# Reshaping a nanobody against an Actinomycetes DUF1905 domain-containing protein

The starting design, a 117-residue nanobody, sat with its loops and part of its framework against strands and loops of the DUF1905 protein. All structures and outcomes here were computed, and no affinity was measured.

Target: MDGDIGAGDTEFVFAGRVVEWRGPAPYYFVPVPDEESADIAAVAALATYGWGVIPVRARIGGTAFETSLFPKDGGYLLPLKNAVRKPEELAAGDDVRVEMEVLLRRP

Starting nanobody: QLQLVESGGGLVQAGGSLRLSCTASGSALIMGWFRQGPGKEREFVAVIYVIFGDTYYVDSVKGRFTISRDNAKNTLYLQMNSLKSEDTAVYYCAALVIGDYLYEEYWGKGTRVTVSS

Numbering is sequential along each chain, without an antibody scheme. Binder I30, F34, V47, A94, L96 and E105 surrounded target W51, while binder F52 lay against target W21, F29, F70, K72 and L77. Each step made substitutions in the best nanobody so far, the current lead.

## L29D + I51P

L29 rested on target Y27 and F70; I51 touched target Y27 and W21, hydrogen-bonding to the latter through its backbone. Predicted affinity increased, and both substitutions were kept. D29 hydrogen-bonded to target Y27 and formed a salt bridge with K81. P51 retained the backbone bond and met target Y27, F29 and F70. Polar pairing, a stiffer loop or both may have helped.

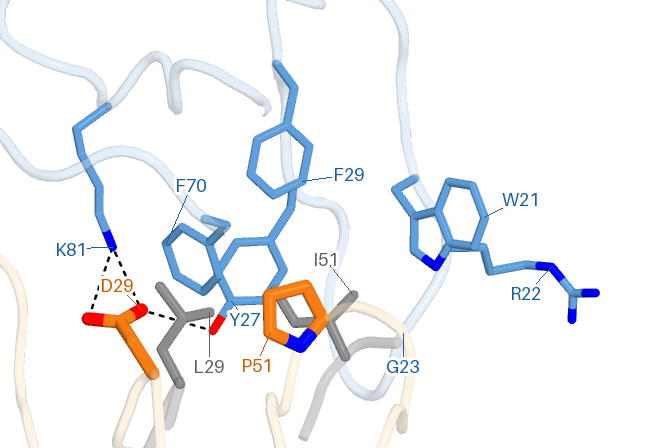
L29D + I51P beside target W21, Y27, F70 and K81, with old side chains gray, new ones orange and target residues blue. Each close-up shows one of several predicted models, with close polar atoms joined by dashes; the description keeps to bonds found in a majority of the models.

## Y49W + A94L

Binder Y49 bonded to the target W51 backbone and touched F70 and P71; A94 contacted target W51. The variant was predicted to bind more weakly and was dropped. W49 added target G52 and V53, and L94 kept its contact, but binder positions 49 and 105 lost their hydrogen bonds to target W51, possibly through crowding.

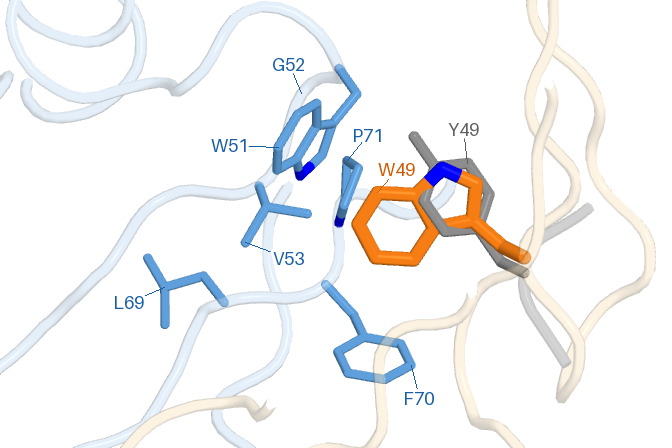
Y49W among target W51, G52, V53, F70 and P71.

## F52K + I98Y + L102Y + E105F

F52 occupied the target's W21 patch, I98 touched target S68 and F70, L102 was peripheral, and E105 hydrogen-bonded to target W51. Predicted affinity fell sharply, so the lead stood. No reliable pose emerged. Putting a charge in a largely hydrophobic patch was one plausible cause.

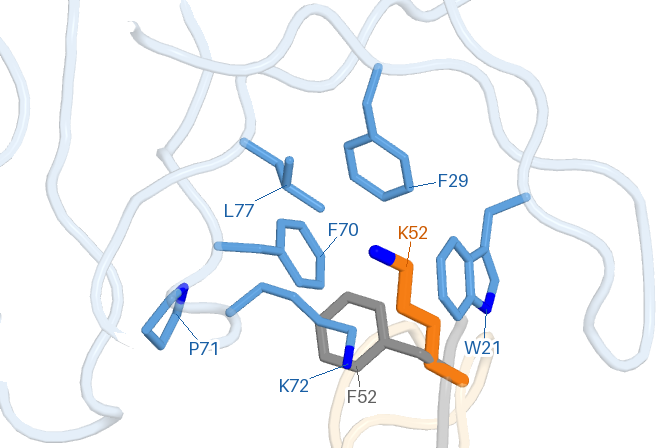
F52K overlaid on the earlier pose, near target W21, F29, F70 and K72.

## I30V + D100E

I30 contacted target W51 and V53, while D100 grazed target E66 and A83. This pair was predicted to bind more tightly and became the current lead. V30 kept only target W51, E100 remained marginal, and binder L102 gained target L103. These small changes did not clearly explain the gain.

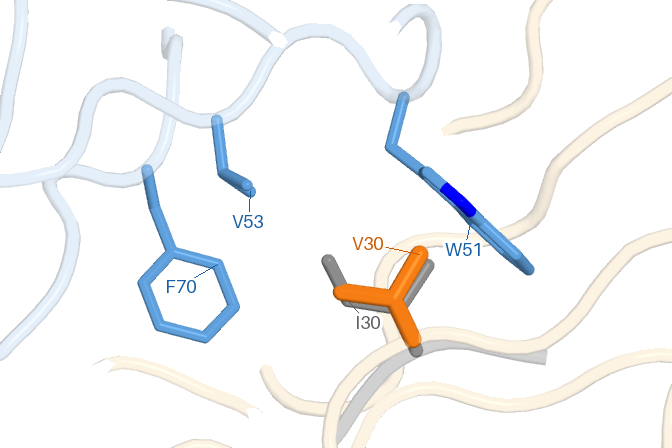
I30V beside target W51, V53 and F70.

## D29F + G99Y + L102W + Y103D

D29 paired with target Y27 and K81, G99 made little contact, L102 touched target P55, E66 and L103, and Y103 met target Y49. A large decrease in predicted affinity ruled the set out. The pose shifted: binder F29 joined the target aromatics, D103 paired with target K81, and Y99 and W102 only brushed that lysine. Losing the aspartate's polar links may have let the nanobody slide.

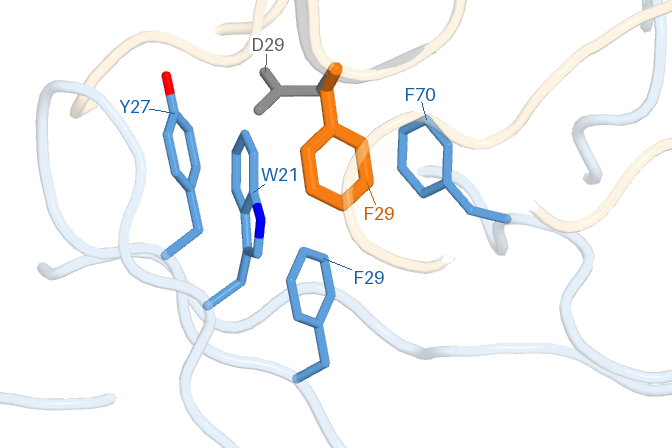
D29F near target W21, Y27, F29 and F70, with the old binder overlaid on the new pose.

## F52M + D54W

F52 lay in its aromatic patch, and D54 formed a salt bridge with target K72, close to D73. Predicted binding was much weaker, and neither substitution was kept. W54 took over target K72 and L77 from position 52. The salt bridge disappeared, as did hydrogen bonds to target Y27 and W21, probably outweighing the new packing.

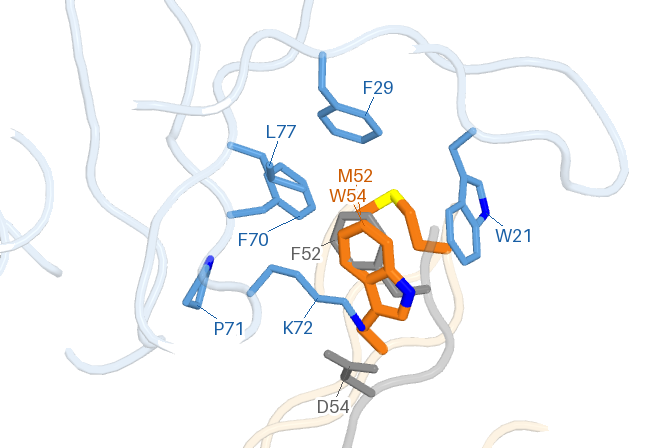
F52M + D54W against target W21, F29, K72 and L77.

## V30T + F52Y

V30 touched target W51, and F52 reached target F29 within its patch. Predicted affinity decreased, leaving the lead unchanged. T30 kept its contact; Y52 bonded to the target P71 backbone but lost F29. Either hydroxyl may have been costly to bury.

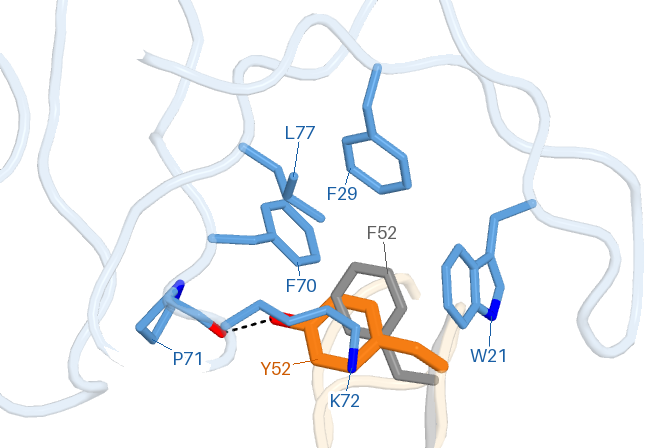
F52Y beside target W21, F29, P71 and K72.

## V47W + Y49N + A94R + E105P

All four original residues engaged target W51, V47 and A94 by packing, Y49 and E105 by hydrogen bonds. The variant was predicted to bind more weakly and was set aside. W47 gained a bond to that tryptophan's backbone, but N49 touched only target F70, and P105 had no stable partner. The lost bonds, or R94's charge beside the indole, could have been responsible.

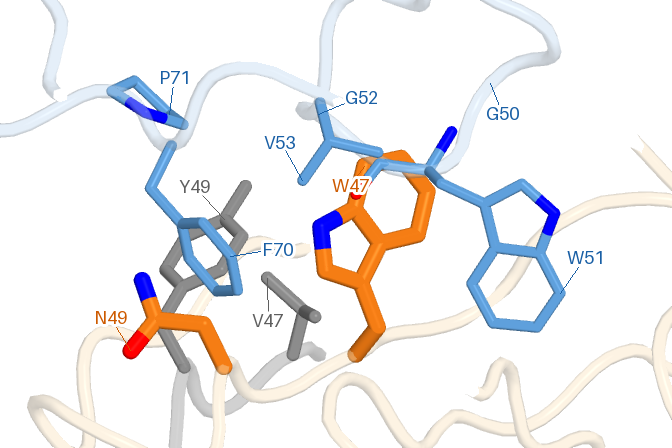
Y49N + V47W around target G50, W51 and F70.

## Y49R + I98L + G99L + Y103V

Binder Y49 engaged target W51, F70 and P71, and I98 engaged target T67, S68, F70 and K81. G99 was marginal, and Y103 touched target Y49. Predicted affinity rose, and all four were carried forward. R49 lay along target V53, F70 and P71, L98 reached target P79, V103 met target T67, and L99 stayed marginal. Binder E100 gained a bond to the target N82 backbone. Together these apparently outweighed the lost salt bridges to target K72 and K81.

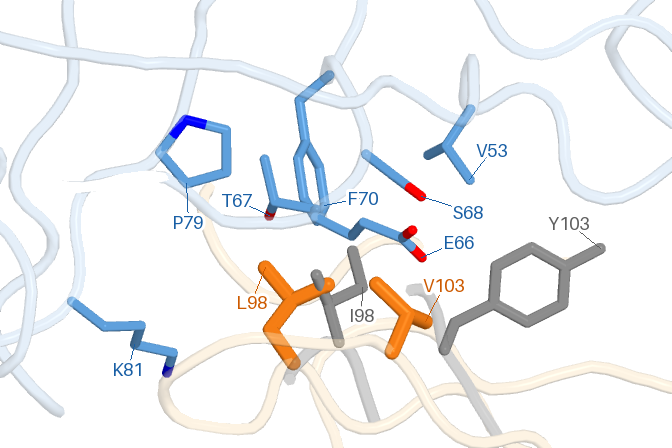
I98L + Y103V near target T67, F70, P79 and K81.

## V50N + Y101P

V50 grazed target Y27; Y101 touched target A83 and paired backbone to backbone with E66. Predicted affinity dropped steeply, and the pair was discarded. The complex could not be modelled confidently. Proline lacks an amide hydrogen and may have disrupted the backbone pairing.

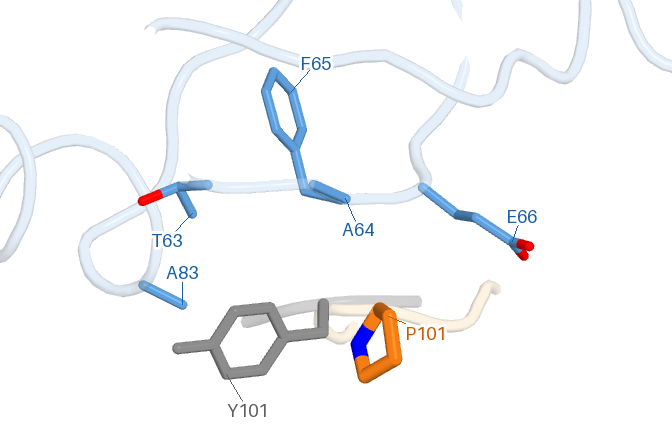
Y101P beside target F65, E66 and A83.

## F52Y + L96M

F52 contacted target W21, F29, K72 and L77, and L96 leaned on target W51. The variant was predicted to bind far more weakly, so the lead remained. Its placement was uncertain. Tyrosine's second appearance in a setback suggested a poor fit, though it was never tested alone.

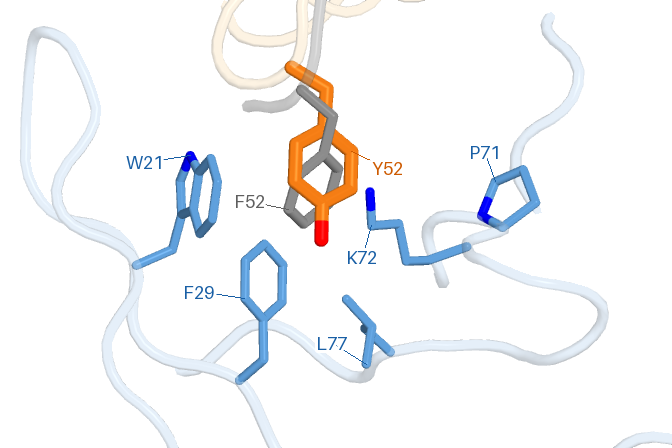
F52Y overlaid on the earlier pose, near target W21, F29, K72 and L77.

## L98K + E100D

L98 rested on target F70 and P79, and E100 bonded to the target backbone at N82 and A83. Much lower predicted affinity excluded this pair. Without a dependable pose, the cause was speculative: lysine might have been repelled by target K81, or aspartate been too short for those bonds.

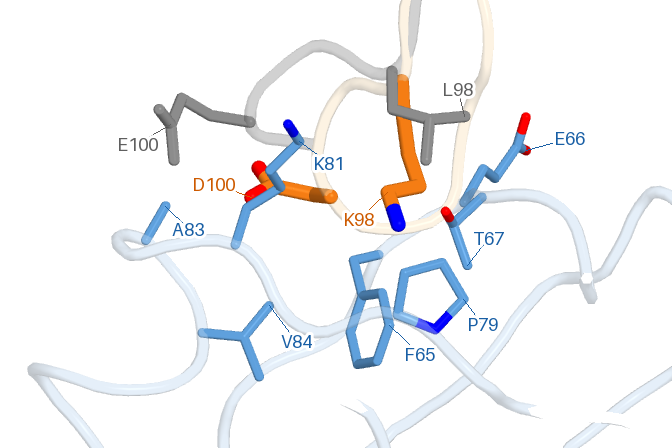
L98K + E100D overlaid on the earlier pose, near target P79, K81 and A83.

## P51M + F52W

P51 and F52 together covered target W21, Y27, F29 and F70. Predicted binding weakened greatly, and both original residues stayed. No convincing arrangement was found; the larger side chains may have overfilled the patch.

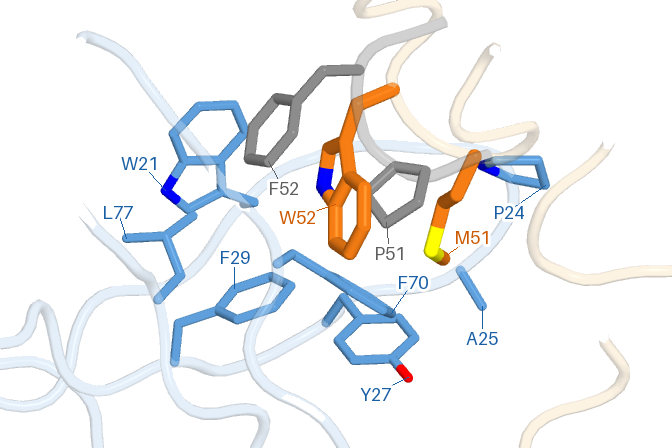
P51M + F52W among target W21, Y27, F29 and F70.

## P51Y + F52W + L96I + E100L

P51 and F52 covered the same aromatics, L96 touched target W51, and E100 bonded to target N82 and A83. Predicted affinity decreased markedly, and the lead held. The pose was unresolved. Excess bulk was again a suspect, as was leucine's inability to replace glutamate's side-chain hydrogen bonding.

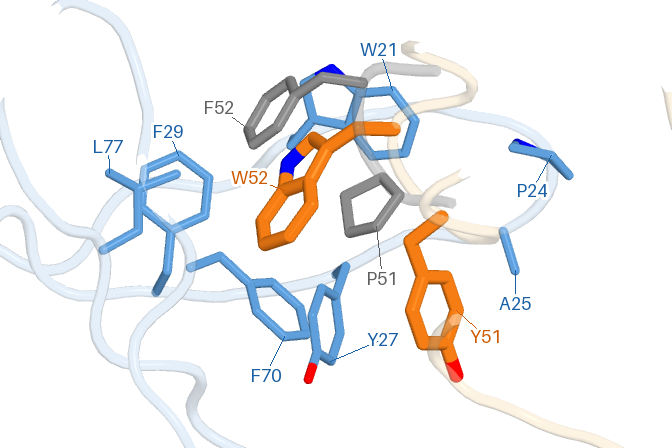
P51Y + F52W beside target W21, Y27, F29 and F70.

## Y101L + L102S

Both original residues paired through their backbones with target E66, and Y101 also touched target A83. The variant was predicted to bind more tightly and became the current lead. The pairing survived, and L101 added target F65. Leucine may have fitted better there, while serine perhaps reduced exposed hydrophobic surface.

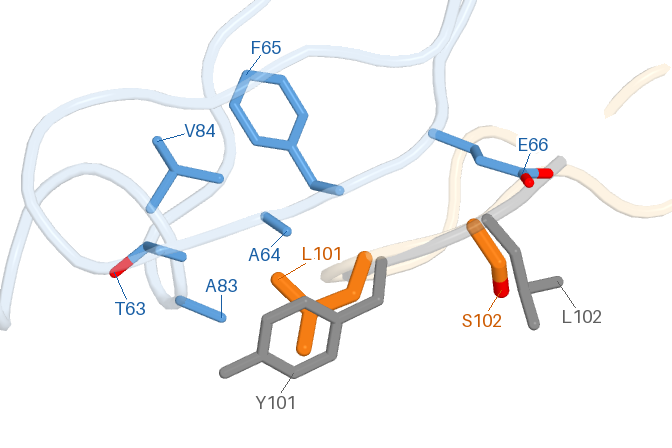
Y101L + L102S along target F65, E66 and A83.

## V47I + S102T

V47 contacted target W51, and S102 paired with the target E66 backbone. Predicted affinity was essentially unchanged, so the lead was retained. I47 only skimmed target G50 and W51. T102 preserved the pairing, as expected for a main-chain interaction.

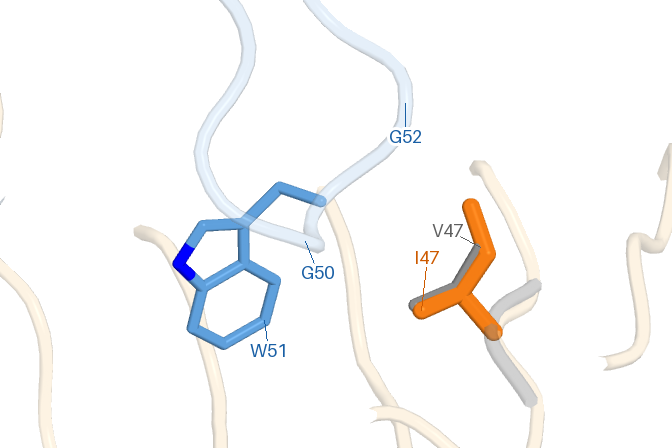
V47I near target G50, W51 and G52.

## The resulting design

The best design combined L29D + I30V + Y49R + I51P + I98L + G99L + D100E + Y101L + L102S + Y103V. It had a confidently modelled interface and was predicted to bind far more tightly than the start.

Final nanobody: QLQLVESGGGLVQAGGSLRLSCTASGSADVMGWFRQGPGKEREFVAVIRVPFGDTYYVDSVKGRFTISRDNAKNTLYLQMNSLKSEDTAVYYCAALVLLELSVEEYWGKGTRVTVSS

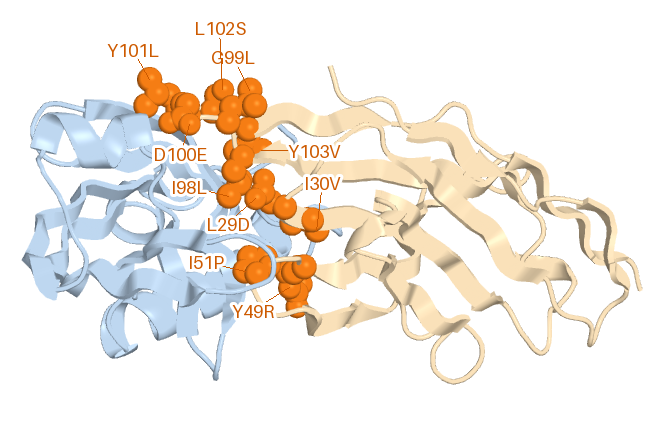
The final complex, with the target pale blue, the binder pale orange and side chains changed from the start as orange spheres.

## What the target wants from a binder

Substitutions always came in groups, so individual preferences remain inferences. The predictions favored enclosing target W51 with hydrophobic binder residues V30, F34, V47, A94 and L96, plus a hydrogen bond from E105. Against the target's W21, Y27, F29 and F70 cluster, they favored compact P51 and nonpolar, aromatic F52, flanked by hydrogen-bonding D29 and long-chained R49.

In the binder's third loop, they favored aliphatic side chains at 98, 101 and 103, glutamate at 100 reaching the target N82 and A83 backbone, and main-chain pairing of 101 and 102 with target E66. Serine or threonine sufficed at 102.

The predictions disfavored combinations that replaced F52, enlarged P51, crowded target W51, or put lysine at binder position 98 or proline at 101.